The target was an aspartyl/asparaginyl beta-hydroxylase domain-containing protein from Sphingomonadaceae.

Target sequence: MPPFTAIAEGLDVAPALADLAAHPEYWISPNANALLEIPLLSGDYARELQADLPRLWALVDTALACAARAGDSGTLAYCRVGLIPPGAGIPPHFDGIDGVTVRRYQLALVSDPGVALTVGGETKCPNPGECWQIDVSQMHSVTNGSGADRITLLFDTRVV

Starting antibody Fv, numbered sequentially along each chain: VH: QVQLQQSGPELVKPGASVKISCKASGYTKTSSTTNWVKQRPGQGLEWIGRIKPHKDKTNYSEKFKGKATLTADKSSSTAYMHLSSLTSVDSAVYFCARKAVSIKIFIKTVYWGQGTSVTVSS VL: DILLTQSPAILSVSPGERVSLSCRASQSVGGNIHWYQQRTNGSPRPLIKYYNMLESGIPSRFSGSGSGTDFTLNINSVESEDIADYFCQQSLKRPRTFGAGTKLELK

Computed backbone of the complex, before any changes:
């Protein structure tokens, strides 16, 4: 499986960002590692998030439709927005995902120059509105070398 | 600059009610959500609740249900807290607070009002 | 409700000393601890968000650390302007709760 598979580009992320900007109260730090997230499918506030972040959820639905057109027959099994502040990152690691039964996607919401997403020795700085399937069975990492937050919609699909 | 201006001090008798205002001004964008906090003399802070005026939604700490009622005037960017059936334990400074927001840095500071002193005397 | 226990209640120091203020949560809050400074008759001033993120305009002598249940606010070299009360606050679970504070004073 290639490290990156293009799913979509040029998606309009501005409405979703406006929802996120209006509701900064939903960001949490689950692991005290300088990374923040908003869980969309689970967590104490999932019902409120559907009401408060409707345009973010519309973007999730759009991204799922793009994945389906690219051959994904799975259903949404994991969904959150991640925030990596300037100078932070996720160290190199593997995930136990086969890329067939469970597929992982990243949709860039805020991704300024200096963001580096590395998968299987290939590095990208995705533009906002790009959605990529990434092969997380390969070594992967993220660094945010930009002066802005890196904000990414992360979602998995699962074939039952 | 966002400024949160609260109404002035209140001196009231037991059993009375008060209504505290918190007006946001300035051109810097904030969340429309207003949080309210109580501070008794020499003690820590207690979260009372929050109001989202554009969603017409409130959330209260269980301790303050029936004591505090939060409202807002969307047109004037003013939030209100009504405190009912006041007793000596309600004597405190009450603060309002709102988060700053930005397009590129989503986690910014919190703006606090100057506080409103409420004194309940017999 | 998540109880936040701050210690010590009062800390007397000389200028230039390093101080560490403790905040302990009754259950894990991940990294969802925020620190505030409050001078006499003042409003809370944000210092640290999300356990270790320094607020804009706060001097670099302030830092935060910890995770889960145990958190620390450090002041590397205390200055006279740092005399204040210091509160921690958790934002993971409703209701949001605060510690009772540590009063920092000069000897």
């Amino acid at each position: 499986m290639p490290p990156f598979t293009a799913i979509a580009e040029g998606l309009d992320v501005a409405p979703a960002l406006a929802d996120l900007a209006a509701h900064p109260e939903y960001w949490i730090s689950p692991n005290a590692n300088a990374l923040l997230e908003i869980p969309l499918l689970s967590g104490d506030y999932a019902r409120e998030l559907q009401a408060d972040l409707p345009r973010l959820w519309a973007l999730v639905d759009t991204a799922l439709a793009c994945a389906a057109r690219a051959g994904d027959s799975g259903t949404l099994a994991y969904c959150r927005v991640g925030l990596i502040p300037p100078g932070a990152g996720i160290p190199p690691h593997f995930d136990g995902i086969d890329g067939v039964t469970v597929r992982r996607y990243q949709l860039a919401l805020v991704s300024d120059p200096g963001v580096a997403l590395t998968v299987g020795g290939e590095t990208k700085c995705p533009n906002p509105g790009e959605c990529w399937q990434i092969d997380v069975s390969q070594m992967h990492s993220v660094t945010n070398g930009s002066g802005a937050d890196r904000i990414t919609l992360l979602f998995d699909t699962r074939v039952v | 600059q966002v400024q949160l201006q609260q109404s002035g001090p209140e001196l009231v008798k037991p059993g009375a009610s008060v209504k505290i205002s918190c007006k946001a001004s300035g051109y810097t964008k904030t969340s429309s959500t207003t949080n309210w906090v109580k501070q008794r003399p020499g003690q820590g802070l207690e979260w009372i609740g929050r109001i989202k005026p554009h969603k017409d939604k409130t959330n209260y700490s269980e301790k303050f249900k029936g004591k505090a009622t939060l409202t807002a005037d969307k047109s004037s960017s003013t939030a209100y807290m009504h405190l009912s059936s006041l007793t000596s334990v309600d004597s405190a400074v009450y603060f309002c607070a709102r988060k700053a927001v930005s397009i590129k840095i989503f986690i910014k500071t919190v703006y606090w009002g100057q506080g409103t002193s409420v004194t309940v005397s017999s | 409700d998540i109880l936040l226990t701050q210690s010590p209640a009062i800390l007397s120091v000389s200028p230039g000393e390093r101080v560490s203020l403790s905040c302990r949560a009754s259950q894990s809050v991940g990294g969802n601890i925020h620190w505030y400074q409050q001078r006499t008759n003042g409003s809370p001033r944000p210092l640290i968000k999300y356990y270790n993120m320094l607020e804009s305009g706060i001097p670099s002598r302030f830092s935060g650390s910890g995770s889960g249940t145990d958190f620390t606010l450090n002041i590397n070299s205390v200055e006279s302007e740092d005399i204040a009360d210091y509160f921690c606050q958790q934002s993971l679970k409703r209701p949001r709760t605060f510690g009772a504070g540590t009063k920092l004073e000069l000897k």

All structures and binding outcomes here were computed predictions, not measurements.

## Mutant 1: heavy-chain K57R, I105S and F106W

In the starting template, heavy-chain K57 had no stable contact, I105 grazed target D149, and F106 lay against target L17, L20, A21 and I151, with a backbone hydrogen bond to D149. According to the model, these changes likely enhanced binding, and the mutant became the template.

R57 formed a salt bridge with target D52, S105 stayed free, and W106 extended its packing to target V110 and D149. The larger ring may have covered this mostly hydrophobic patch better, although no single change could be credited.

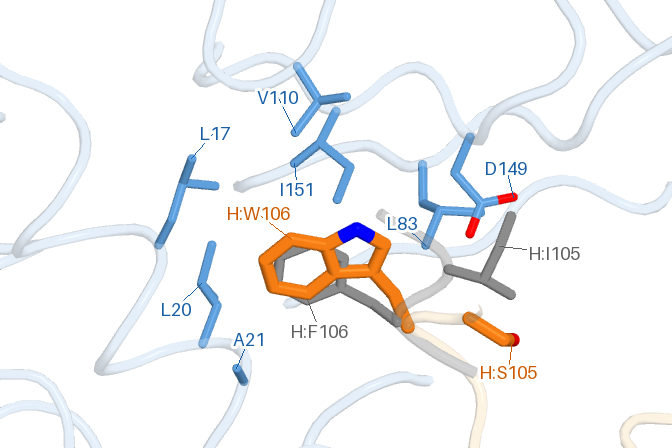
Heavy-chain F106W and I105S (old side chains gray, new orange) near target L17, L20, V110, D149 and I151 (blue). Throughout, dashed lines are the polar contacts of just the one model drawn; some don't hold up in repeat predictions, and the text doesn't count them.

## Mutant 2: heavy-chain K52D

Heavy-chain K52 made salt bridges with target E25 and D52 and hydrogen bonds to H23 and Y26. Set against the template, the mutant was a far weaker predicted binder and was dropped.

The new aspartate sat close to target D52, probably turning attraction into repulsion at this acidic patch.

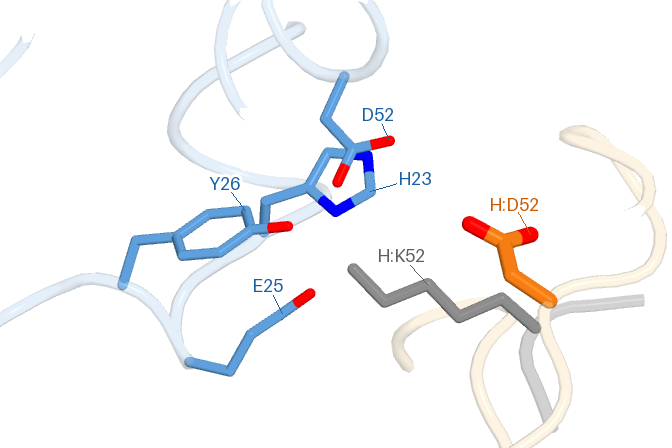
Heavy-chain K52D near target H23, E25, Y26 and D52.

## Mutant 3: heavy-chain R57L and I107L, light-chain Y50S

Heavy-chain R57 paired with target D52, and I107 touched target W27, L36 and L83. Light-chain Y50 rested on target W27, I28 and L36 and hydrogen-bonded to the W27 backbone. When evaluated, this mutant was predicted to bind far more weakly, so the template stood.

The model could not place it reliably. Losing a charge and an aromatic ring plausibly hurt, but the three effects were inseparable.

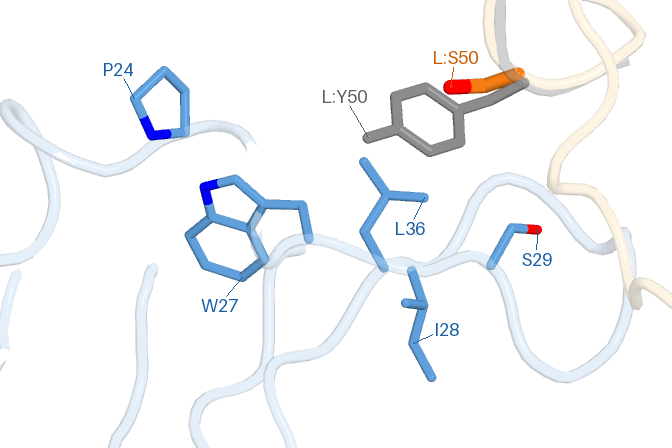
Light-chain Y50S, overlaid on the template's pose, near target W27, I28 and L36.

## Mutant 4: light-chain G31V

Light-chain G31 shared a backbone-to-backbone hydrogen bond with target S29. Predicted affinity was severely compromised, and glycine stayed.

No dependable binding geometry emerged. Valine branches right beside the backbone and may have hindered this close approach.

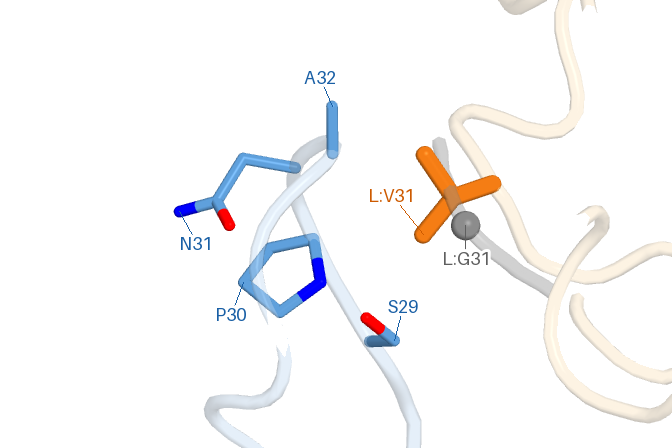
Light-chain G31V near target S29, P30, N31 and A32.

## Mutant 5: light-chain G30P and Y50W

Light-chain G30 brushed target S29, P30 and A32, while Y50 held target W27, I28 and L36. What the pair produced was far weaker predicted binding, and neither change was kept.

The modelled complex was uncertain. Proline may have constrained its loop, or tryptophan may have fitted poorly where tyrosine both packed and hydrogen-bonded.

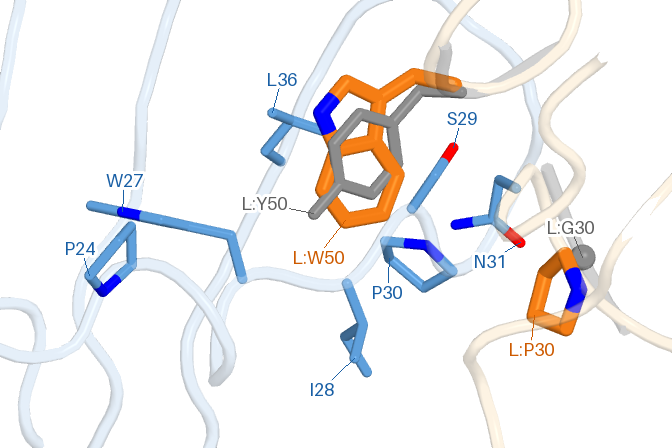
Light-chain Y50W and G30P, overlaid on the template's pose, near target W27, I28, S29, P30 and L36.

## Mutant 6: heavy-chain R57Y, light-chain L92G

Heavy-chain R57 formed a salt bridge with target D52, and light-chain L92 lightly touched target I28 and Y45. Relative to the template, the changes made a much poorer predicted binder and were discarded.

Y57 hydrogen-bonded to target E48, G92 had no lasting contact, and light-chain K93 lost its salt bridge with target D44. Two lost charge pairs, perhaps with a looser loop, could have explained the drop.

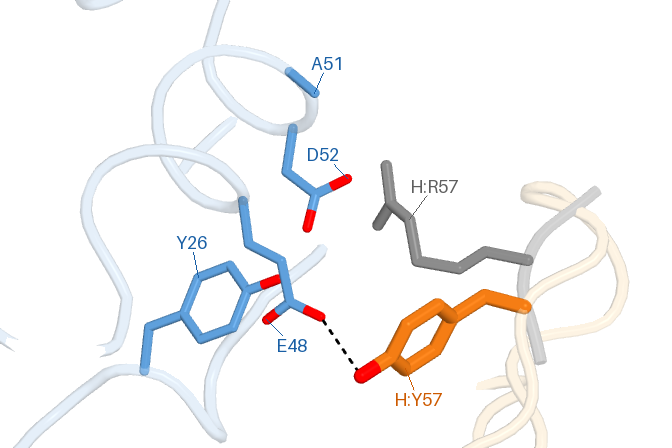
Heavy-chain R57Y near target Y26, E48, A51 and D52.

## Mutant 7: light-chain G31H and R94I

Light-chain G31 bonded to the target S29 backbone, while R94 engaged target Y45 and formed a salt bridge with E48. From what the model said, these changes likely diminished binding greatly, leaving the template in place.

No trustworthy pose was found. Isoleucine could not replace the salt bridge, and histidine may have disturbed the backbone pairing.

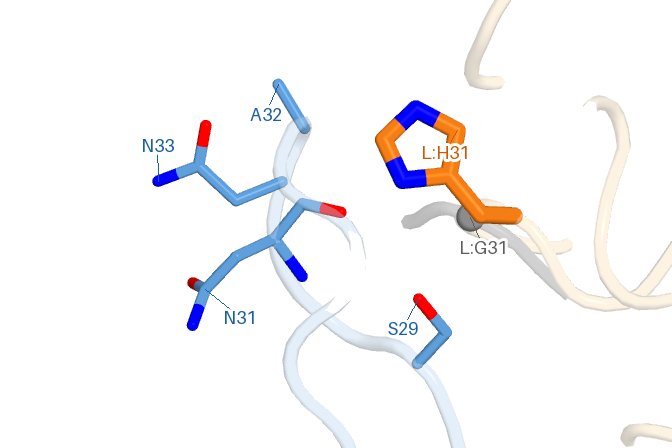
Light-chain G31H near target S29, N31, A32 and N33.

## Mutant 8: heavy-chain R50Y

In this template, heavy-chain R50 only skimmed target E25 and E48. The mutant was a stronger predicted binder by comparison and became the new template.

The tyrosine packed against target E48 and hydrogen-bonded to it, and heavy-chain V101 and W106 gained packing, although light-chain K93 let go of target D44. A well-placed neutral group apparently served better than a loosely engaged charge.

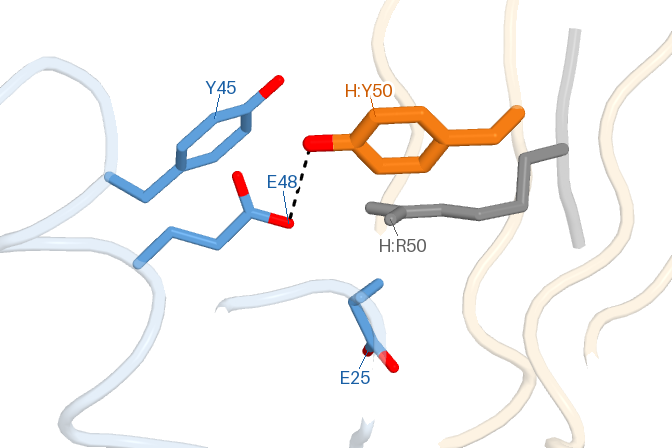
Heavy-chain R50Y near target E25, Y45 and E48.

## Mutant 9: heavy-chain I107N

Heavy-chain I107 nestled against target W27, L36 and L83. On evaluation, the mutant was expected to bind far more weakly than the template and was set aside.

N107 found no stable partner, probably because a polar amide was a poor match for those hydrophobic side chains.

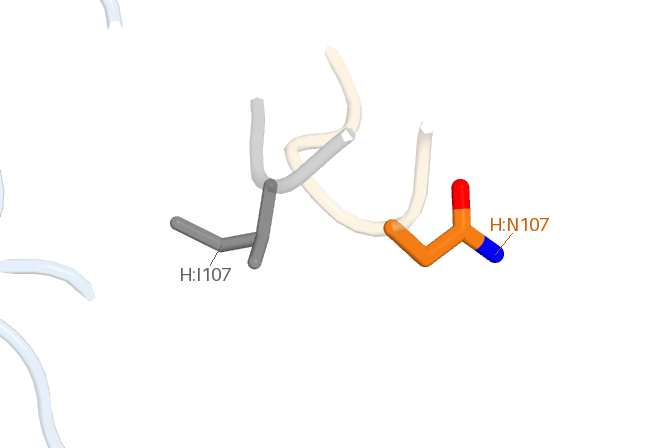
Heavy-chain I107N, with the template overlaid on the mutant's pose.

## Mutant 10: heavy-chain K99P, light-chain Y51A

Heavy-chain K99 leaned on target P24 and E25, and light-chain Y51 touched target A32 and hydrogen-bonded to its backbone. Predicted affinity improved, and both changes entered the template.

P99 still touched target E25, while the new alanine hardly reached target A32. Heavy-chain W106 regained its backbone bond to target D149, heavy-chain K108 met target P24, and light-chain Y50 met target S29. The changed residues' own contacts did not explain the gain; the loops may have settled more favorably.

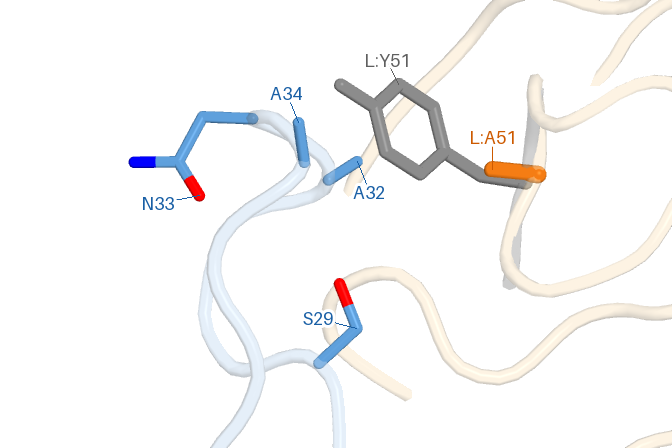
Light-chain Y51A near target S29, A32, N33 and A34.

## Mutant 11: heavy-chain K52R, light-chain G31K and M53L

Heavy-chain K52 engaged target E25, Y26 and D52. Light-chain G31 bonded to target S29, and M53 lay on target A34 and L36. What these changes produced was weaker modelled binding, so none was retained.

R52 preserved both salt bridges, and K31 kept the backbone bond while reaching target N31, A32 and N33. L53, however, lost methionine's packing, one possible cause among the three changes.

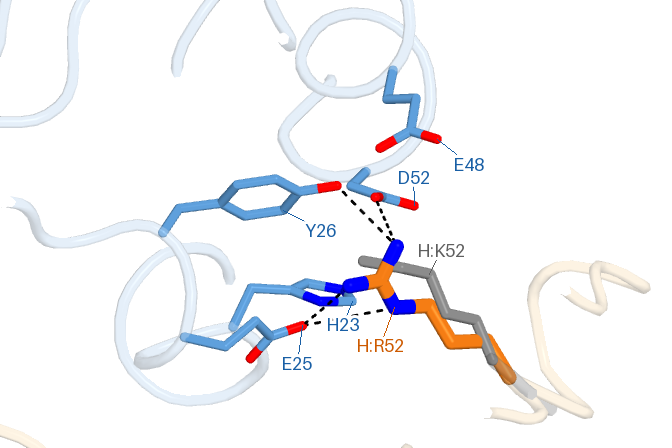
Heavy-chain K52R near target E25, Y26 and D52.

## Mutant 12: heavy-chain S105A, light-chain Y50R

Heavy-chain S105 grazed target D149, and light-chain Y50 contacted target W27, I28, S29 and L36. Relative to the template, the pair made a far poorer predicted binder and was dropped.

A105 touched target W27, but the new arginine lost target W27 and I28, including the backbone hydrogen bond. Heavy-chain V101 also left target A21 and P24. Removing the tyrosine seemed the likelier cause, though this was never tested alone.

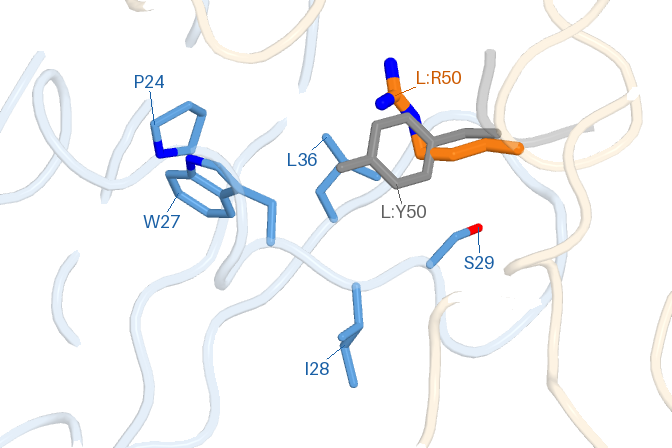
Light-chain Y50R near target W27, I28, S29 and L36.

## Mutant 13: heavy-chain K55S

Heavy-chain K55 had no persistent target contact. The model suggested that the change likely had little effect on binding, and the template was kept.

S55 only brushed target D52, consistent with a tolerant position at the interface's edge.

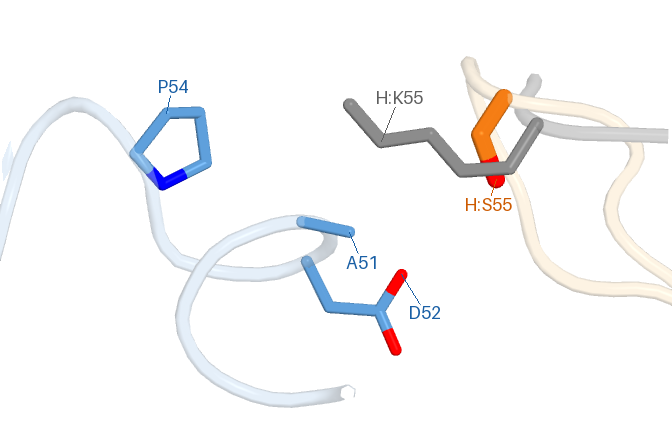
Heavy-chain K55S near target A51, D52 and P54.

## Mutant 14: heavy-chain K55N and S105T

Heavy-chain K55 was unengaged, and S105 scarcely reached target D149. Set against the template, this mutant was a roughly equivalent predicted binder and was not adopted.

N55 hydrogen-bonded to target D52, and T105 to target D149. Such bonds may simply have replaced bonds to water, for little net gain.

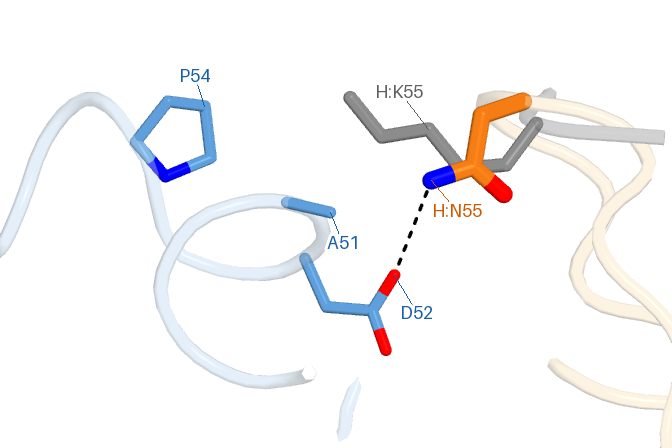
Heavy-chain K55N near target A51, D52 and P54.

## Mutant 15: light-chain N32K

Light-chain N32 sat against target I28 and S29 and hydrogen-bonded to the S29 backbone. Once evaluated, the mutant was predicted to bind far more weakly than the template, so asparagine stayed.

Its placement was unresolved. Lysine was probably too long to reproduce the short amide's fit.

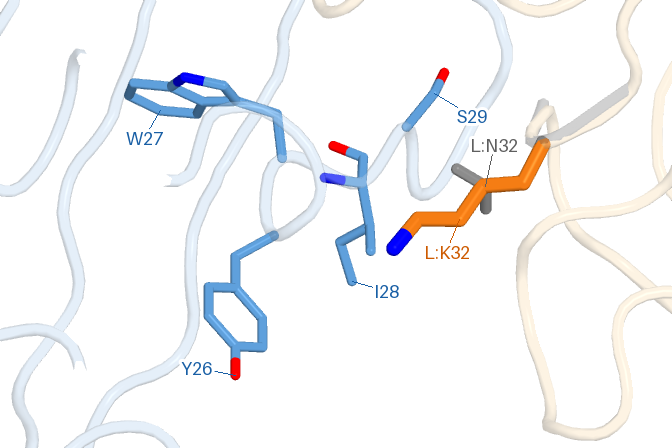
Light-chain N32K, overlaid on the template's pose, near target Y26, W27, I28 and S29.

## What the predictions favored

Mutant 10 was the best design, with far better predicted binding than the start. It carried heavy-chain R50Y, K57R, K99P, I105S and F106W, plus light-chain Y51A.

Final sequence: VH: QVQLQQSGPELVKPGASVKISCKASGYTKTSSTTNWVKQRPGQGLEWIGYIKPHKDRTNYSEKFKGKATLTADKSSSTAYMHLSSLTSVDSAVYFCARPAVSIKSWIKTVYWGQGTSVTVSS VL: DILLTQSPAILSVSPGERVSLSCRASQSVGGNIHWYQQRTNGSPRPLIKYANMLESGIPSRFSGSGSGTDFTLNINSVESEDIADYFCQQSLKRPRTFGAGTKLELK

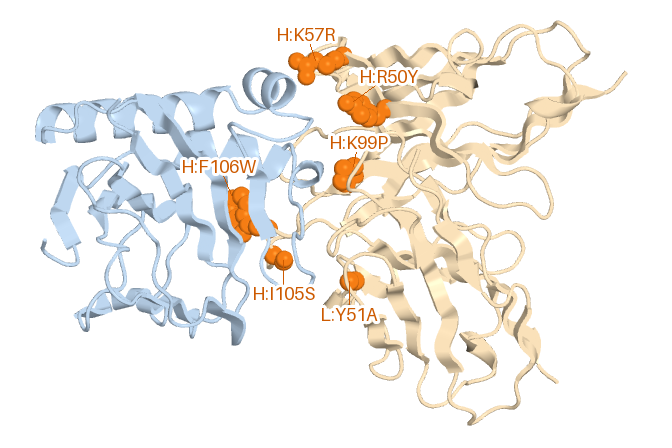
The final complex, with the target pale blue, the binder pale orange and side chains differing from the start as orange spheres.

The predictions favored matching three target surfaces. The hydrophobic surface suited a large aromatic at heavy-chain 106, against target L17, L20, V110 and I151, and a nonpolar residue at heavy-chain 107, against target L36 and L83. The acidic patch of target E25, D44, E48 and D52 suited positive charges at heavy-chain 52 and 57 and light-chain 93 and 94, with a hydrogen-bonding tyrosine at heavy-chain 50. The target loop from W27 to S29 suited light-chain G31, N32 and Y50, each bonded to its backbone.

Heavy-chain 55 and 105 tolerated small polar replacements without predicted benefit. The clearest things to avoid were an acid at heavy-chain 52, a polar residue at heavy-chain 107, valine at light-chain 31 and lysine at light-chain 32. Every mutant that replaced light-chain Y50 also fared far worse in the model, although each carried other changes.